User: The target is a response regulator transcription factor from Nitrosarchaeum sp., possibly just one domain of it.

Target sequence: MKILVIDDNKSINDMVCSYLNSEGHDVIGVNNGRSGLQMIKQKKFDLIILDLAMPDFSGNDIIDDLSQHELMKDNKIIVLTASEISVSEEDAIIKKGVKLLLRKPINPDELIMHVSSLNTKYAD

Starting binder: QPPPNLSRRERRRLRRRERRRRQRAKLMLRLRFYKFLYEQYMALLREAIASGASPREIRAIARKAAEAKAKAEEYRRRYERFLRSN

Folding the sequences together gives this model.
Amino acid sequence: MKILVIDDNKSINDMVCSYLNSEGHDVIGVNNGRSGLQMIKQKKFDLIILDLAMPDFSGNDIIDDLSQHELMKDNKIIVLTASEISVSEEDAIIKKGVKLLLRKPINPDELIMHVSSLNTKYAD
Amino acid sequence: QPPPNLSRRERRRLRRRERRRRQRAKLMLRLRFYKFLYEQYMALLREAIASGASPREIRAIARKAAEAKAKAEEYRRRYERFLRSN
């Protein structure tokens, strides 16, 4: 799959990209929300892995922009989230069309299981 | 990609070497990822202790750290065996 990873933490971003690339995916990482949104609009990705907690332009800002422009249906998104997000906040994100949320710290076996399950042929 | 004009045997050898390189990278990255996961849980554990979290919360985080450490050790052993398995 062609995968975009959007996370401002360079250590996390590099680790996830390297790992998914070693599993046979074509992976691009970006380290801020503005660049992430621009990449989503300029290129076609099979999957987007999106951190919420980014400075200046958050993962929620990306989701809101995609929702306002009716682009959520064209983009498969896994959200990575810290444990402090509430149940109501999680539900709101899912209602906007995010496929699932994963809690940090990121478990690699869990990550690859979910990435594999979102191969487009299975979902549709 | 193999260079042009290689024999069939030479092309198979290059493909085997590339598959081995990819497998080595997979094991190393799983090892590094689980070590990173362990460090993240240890940071959460230190924060929980400093903030006066309940013993139940502290034990839960410590167990997650121990699980990540055990996984890292498992992949360390697999990686070392792989390196010796020419």

All structures and outcomes here are computed, not measured in experiments.

Would swapping the starting design for the R30Y, F33Y variant improve predicted binding?

Model: No, it is a large predicted setback. Both positions lie in the binder's first helix. R30 forms salt bridges with target E23 and D109 and hydrogen-bonds to target Y19, while F33 rests against target M15, Y19, I106, P108 and L111. The tyrosines remove a charge and put a hydroxyl into a hydrophobic patch, but the variant cannot be placed reliably, so the cause is uncertain. The starting design remains the template, the best so far, on which each step builds.

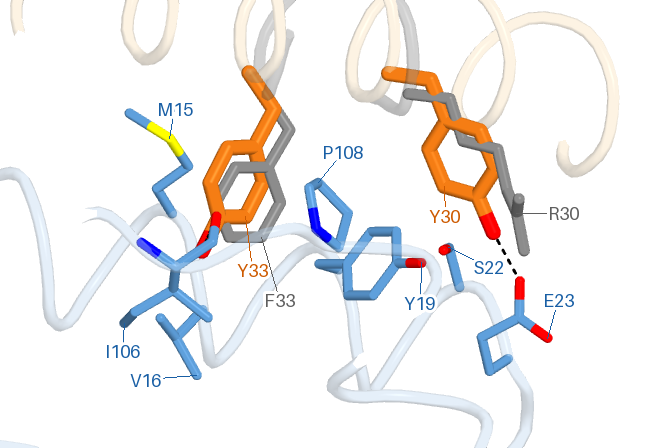
Binder F33Y and R30Y near target M15, Y19, E23 and P108, with old side chains gray, new ones orange and target residues blue. Each close-up shows one of several predicted models, with close polar atoms joined by dashes; the description keeps to bonds found in a majority of the models.

User: Does the K26M variant show enhanced predicted affinity over the template?

Model: No, predicted affinity is diminished. Binder K26, also in the first helix, lies against target S22 and E23, which methionine only grazes. A positive side chain probably suits this acidic spot better. K26 stays.

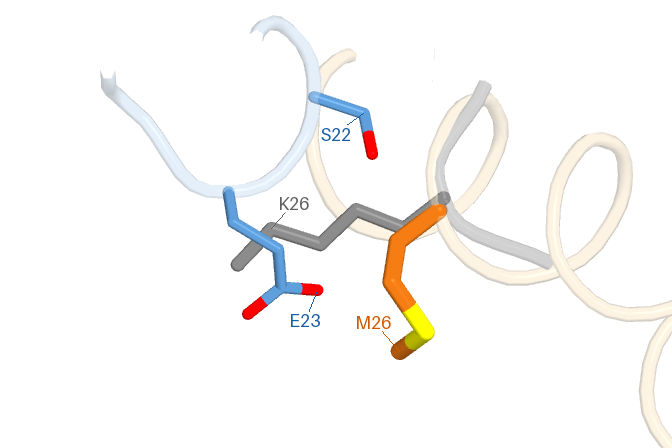
Binder K26M beside target S22 and E23.

User: Describe the change in predicted affinity resulting from F33M.

Model: Predicted affinity falls. Methionine still reaches target M15, Y19 and P108 but loses I106 and L111, suggesting that a flexible chain fills this patch less well than a flat ring. Binder K26 gains a salt bridge to target E23, yet that does not rescue the variant.

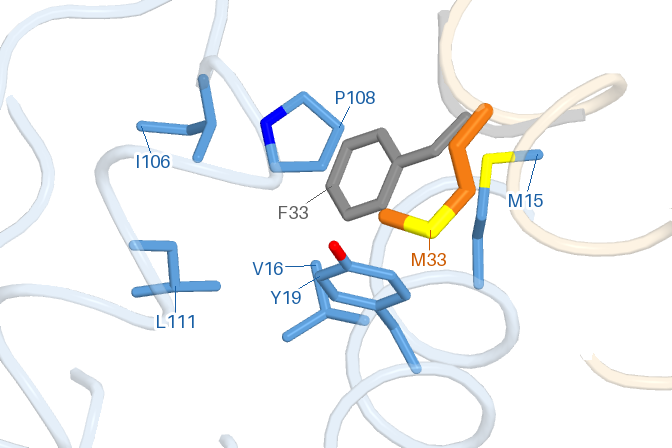
Binder F33M among target M15, Y19, I106, P108 and L111.

User: Classify the F33V, L37N, Y75M variant as affinity-enhancing, affinity-reducing or neutral in the predictions.

Model: Strongly affinity-reducing, as modelled. Valine shrinks binder position 33, and asparagine puts a polar group where L37 meets target P105 and N107. Y75, in the binder's second helix, only skims target D109. Lost hydrophobic packing is a plausible cause, but there is no dependable bound structure to check, and the template stands.

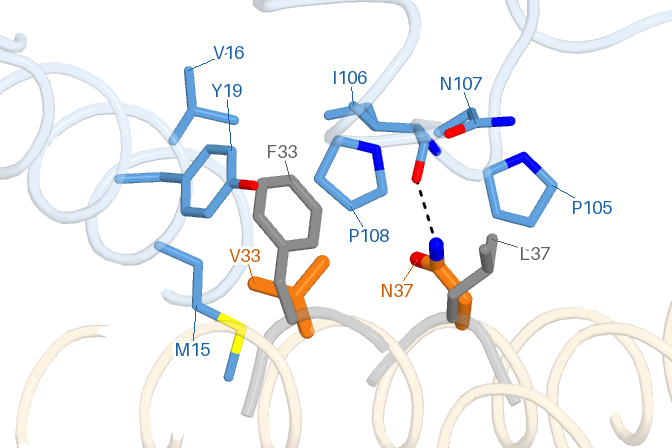
Binder F33V and L37N near target M15, Y19, P105 and P108.

User: Quick question: do R32K and Y41W together improve predicted binding?

Model: Yes, predicted binding goes up, and this becomes the template. Both first-helix positions keep their partners: target M15 for K32 and target P105 for W41. Binder L29 also reaches target S22, while R30 loses its hydrogen bond to target Y19. Tryptophan may cover the proline ring better, though the substitutions share the credit.

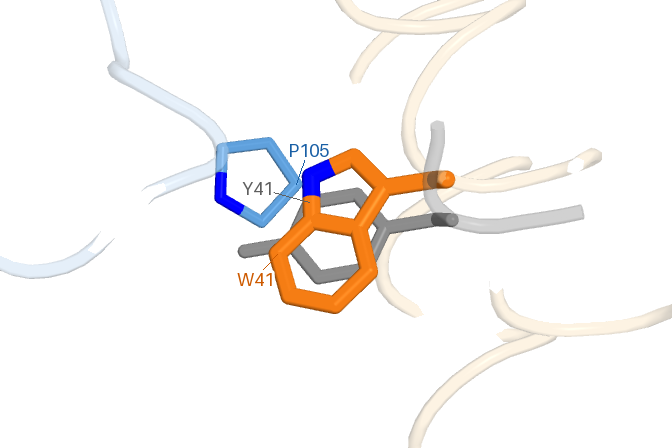
Binder Y41W against target P105.

User: Would swapping the template for the Y34F variant improve predicted binding?

Model: No, it is predicted to be a lateral change, so Y34 stays. This first-helix tyrosine hydrogen-bonds to target N107 and D109 and touches P108. Phenylalanine gives up those bonds but lies against target P108 and D109. The hydroxyl seems dispensable, perhaps because exposed polar groups bond just as well to water.

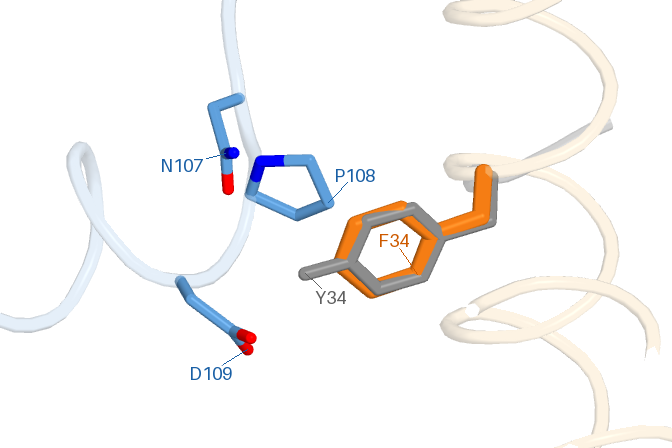
Binder Y34F beside target N107, P108 and D109.

User: Does the F33V, F36I variant show enhanced predicted affinity?

Model: No, it is greatly diminished in the prediction. V33 no longer reaches target V16 or I106. Binder F36, a helical turn along, covers target S11, I12 and M15, whereas isoleucine keeps only M15. Both replacements are hydrophobic, so reach and shape probably matter too. Both phenylalanines stay.

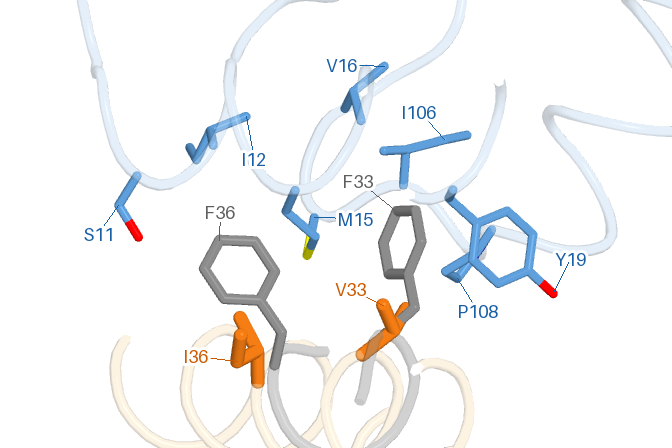
Binder F33V and F36I near target S11, I12, M15, V16 and I106.

User: Describe the change in predicted affinity from K32V with W41M.

Model: Predicted affinity falls sharply, leaving the template in place. V32 still touches target M15, and M41 still touches target P105. Elsewhere, binder L29 loses target S22, F33 loses target V16, and R30 regains its hydrogen bond to target Y19. These shifts hardly explain so large a drop. Losing the broad ring may matter, as may valine's poor fit in helices.

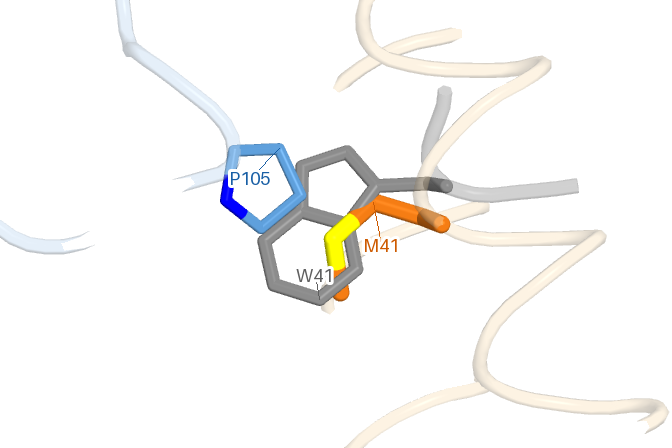
Binder W41M against target P105.

User: How do the predictions classify R30Y, F36A and L37Q together?

Model: As strongly affinity-reducing. The substitutions remove the charge that pairs with target E23 and D109, the ring covering target S11, I12 and M15, and the leucine on target P105. Any of these could matter, and no trustworthy complex emerges to show which. None is kept.

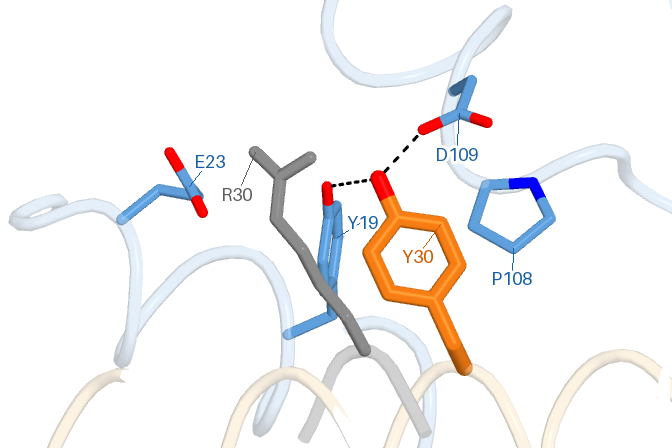
Binder R30Y near target Y19, E23, P108 and D109.

User: Quick question: is the F33L, F36V, Q40Y variant predicted to bind better?

Model: No, it is predicted to bind far worse and is dropped. Both phenylalanines flanking target M15 become smaller, and a bulky ring replaces first-helix Q40, which touches target P105. The result echoes the earlier loss of both rings, but the binder's placement is too uncertain to read new contacts.

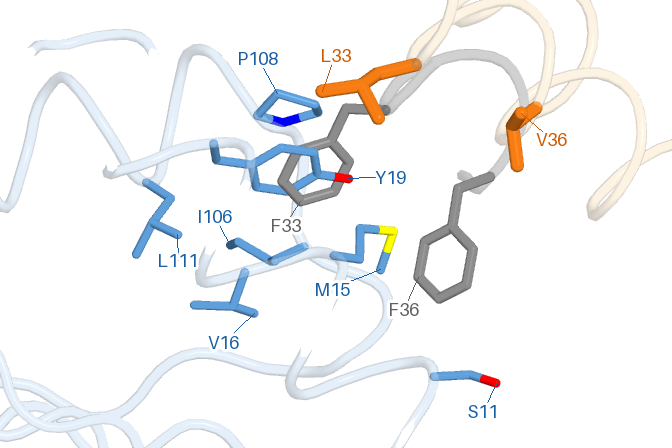
Binder F33L and F36V near target S11, M15, Y19 and I106.

User: Would swapping the template for F33Y alone improve predicted binding?

Model: No, it is a predicted setback. Tyrosine keeps target M15, Y19 and P108 and hydrogen-bonds to the backbone of I106, but loses packing against V16 and I106. The bond apparently does not repay the cost of fitting a hydroxyl into this nonpolar patch.

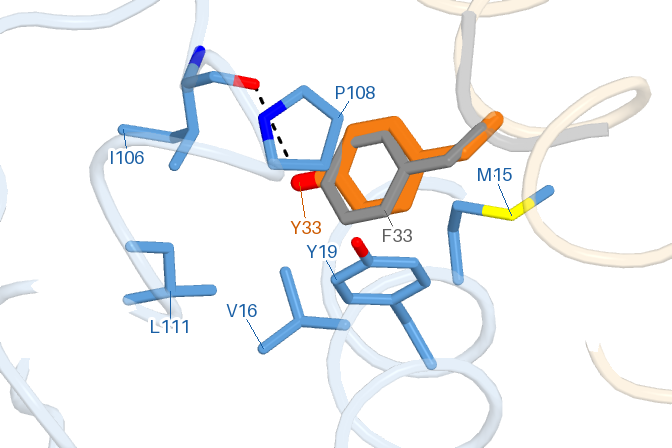
Binder F33Y among target M15, V16, Y19, I106 and P108.

User: Does the K26H, R30Y, F36D variant show enhanced predicted affinity?

Model: No, predicted affinity is much diminished. Binder position 26 leaves target S22 and just brushes E23. Y30 hydrogen-bonds to target E23 in place of arginine's salt bridges to E23 and D109. D36 finds no lasting partner where phenylalanine covers target S11, I12 and M15. Weaker charge pairing and lost packing may both contribute, and the template holds.

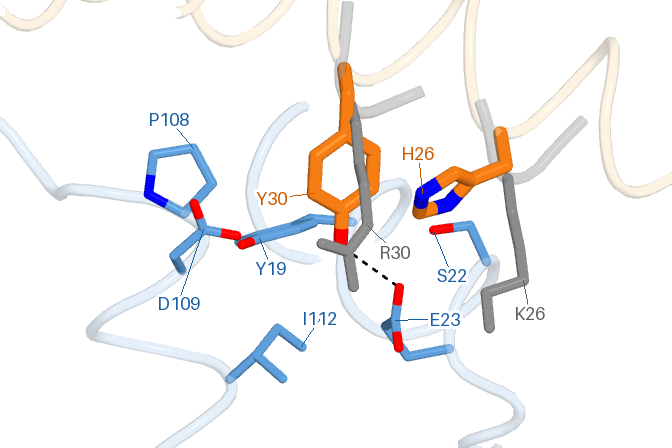
Binder R30Y and K26H near target Y19, S22, E23 and D109.

User: Describe the change in predicted affinity resulting from R17V.

Model: Predicted affinity holds steady. Binder position 17 lies earlier in the first helix and makes no sustained target contact as either residue, which fits the lack of effect. R17 stays.

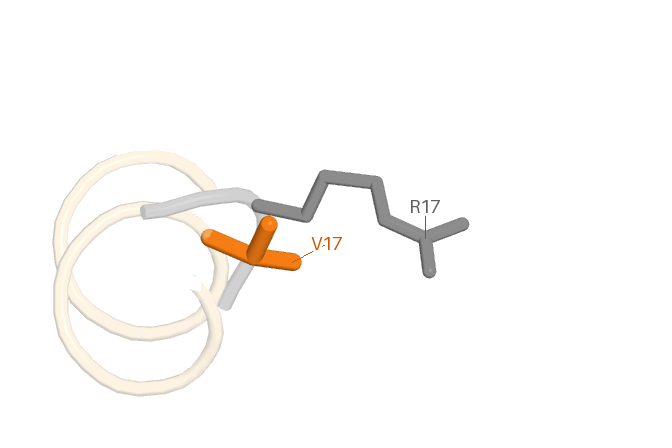
Binder R17V, with no target residue close enough to be drawn.

User: Classify the predicted effect of F33W.

Model: Affinity-reducing in the model. Tryptophan keeps all of phenylalanine's partners, adds target L111 and hydrogen-bonds to the backbone of target I106. However, binder L29 loses target S22, F36 loses target S11, and R30 trades its salt bridge with target E23 for a hydrogen bond to Y19. The larger ring may nudge its neighbours out of place, so F33 stays.

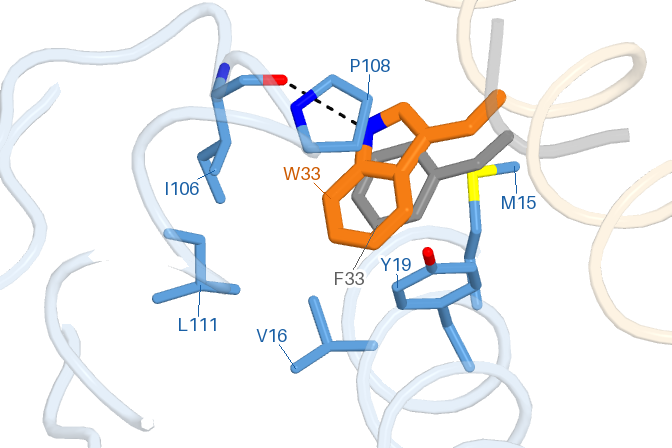
Binder F33W among target M15, Y19, I106, P108 and L111.

User: Quick question: do R30Q, F36L and K71R improve predicted binding?

Model: No, predicted binding is worse. Q30 rests on target Y19 but lacks the salt bridges to E23 and D109. L36 keeps target I12 and M15 and loses S11. In the second helix, R71 preserves lysine's salt bridge to target D109, so the other substitutions are likelier causes. None carries forward.

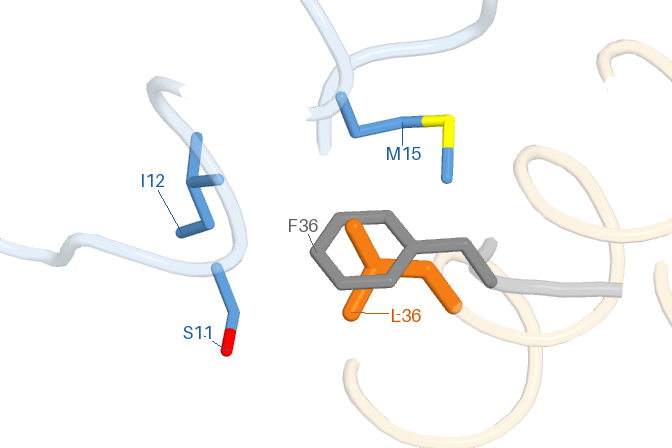
Binder F36L beside target S11, I12 and M15.

User: Would swapping the template for the L29M variant improve predicted binding?

Model: Yes, it is a predicted improvement and becomes the template. Both side chains lie against target S18, Y19 and S22, so the contacts alone do not explain the gain. The longer, more flexible methionine may settle more closely along that target helix.

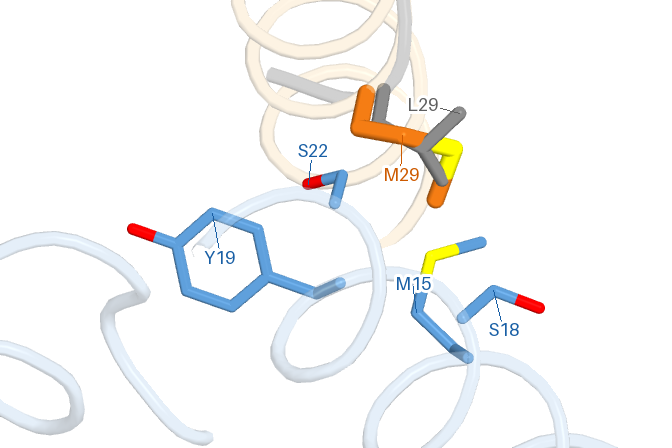
Binder L29M near target M15, S18, Y19 and S22.

User: Does the F36Q variant show enhanced predicted affinity?

Model: No, predicted affinity is sharply diminished. Glutamine hydrogen-bonds to target S11 and still touches M15, but loses I12. This substitution stands alone, so it shows that binder position 36 matters, probably because the ring provides nonpolar cover that a hydrogen bond cannot replace. F36 stays.

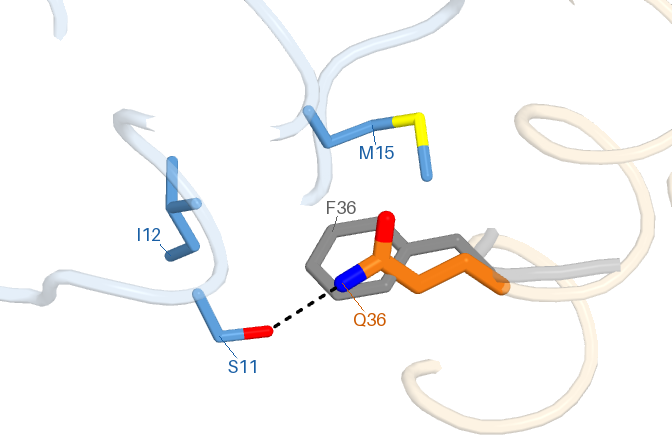
Binder F36Q beside target S11, I12 and M15.

User: Describe the change in predicted affinity from K26R, M29N and L37V.

Model: Predicted affinity falls, so the template is unchanged. R26 adds a salt bridge to target E23, but N29 keeps only target S22, losing S18 and Y19, and V37 shifts from target P105 to P108. Binder R30 also loses its salt bridge to target D109, and F33 loses target V16. These losses probably outweigh the new charge pair.

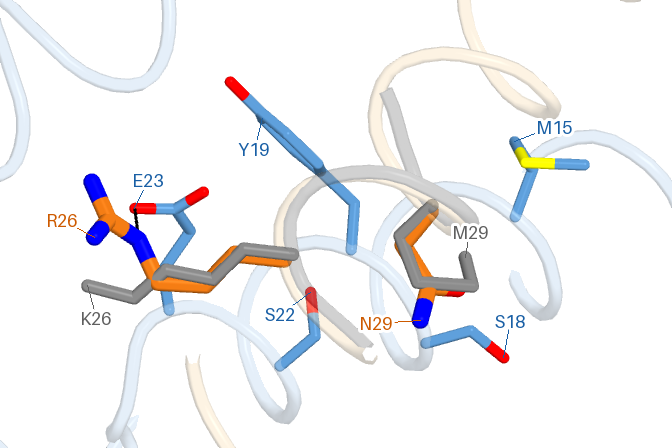
Binder M29N and K26R near target S18, Y19, S22 and E23.

User: How do the predictions classify A25R, Y34F and Y75R together?

Model: As affinity-enhancing, and all are kept. In the first helix, A25 hardly reaches target S22, whereas arginine lies against it and hydrogen-bonds to target N21. F34 keeps its packing on target P108 and D109 without tyrosine's hydrogen bonds, and position 75 loses its faint contact with target D109. Binder F33 gains target L111 and L37 gains target N107, while salt bridges from R30 to target E23 and from K71 to target D109 disappear. Since Y34F alone is neutral on an earlier template, R25 is a plausible contributor, but no variant isolates it.

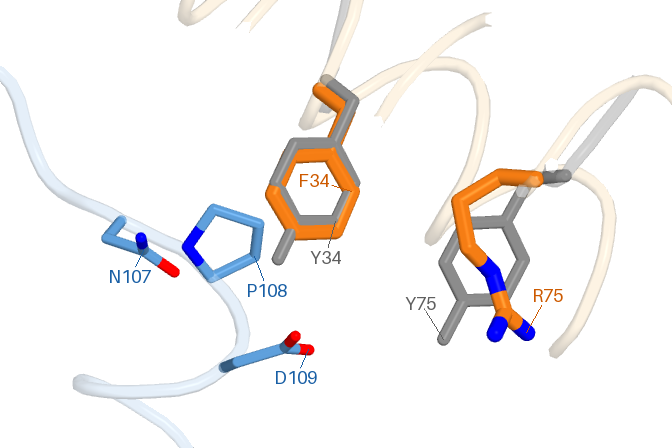
Binder Y34F and Y75R near target N107, P108 and D109.

User: Which design is best overall, and what does this target want?

Model: The best carries A25R, L29M, R32K, Y34F, Y41W and Y75R. It is predicted to bind far better than the start, with a confidently modelled interface.

Final binder: QPPPNLSRRERRRLRRRERRRRQRRKLMMRLKFFKFLYEQWMALLREAIASGASPREIRAIARKAAEAKAKAEERRRRYERFLRSN

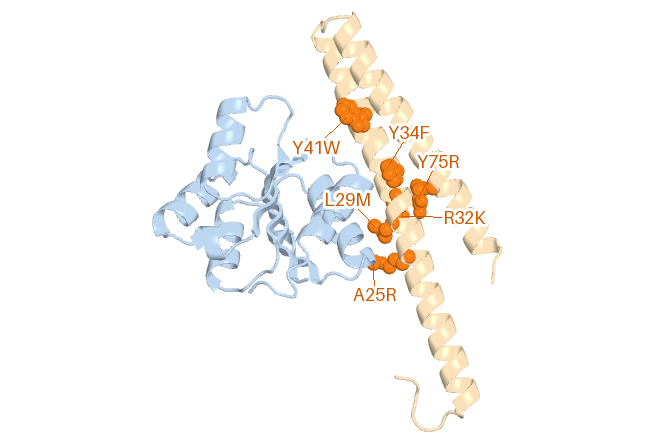
The final complex, with the target pale blue, the binder pale orange and side chains that differ from the start as orange spheres.

The predictions favor a helix with phenylalanines at binder positions 33 and 36. F33 fills the patch formed by target M15, V16, Y19, I106, P108 and L111, where methionine, tyrosine and tryptophan all fare worse. F36 covers target S11, I12 and M15.

Around this core, they favor binder M29 along target S18, Y19 and S22, and either tyrosine or phenylalanine at 34 against target P108. Binder L37, Q40, W41 and L44 gather around target P105. At the polar edge, binder K26 is preferred to methionine near target E23, R30 pairs with target D109, and R25 reaches target N21. The evidence for positions 25, 30, 37, 40 and 41 comes only from combined substitutions, and 44 is untested.

The predictions argue against shrinking either core ring, enlarging F33, or giving up close hydrophobic packing to gain a hydrogen bond or salt bridge.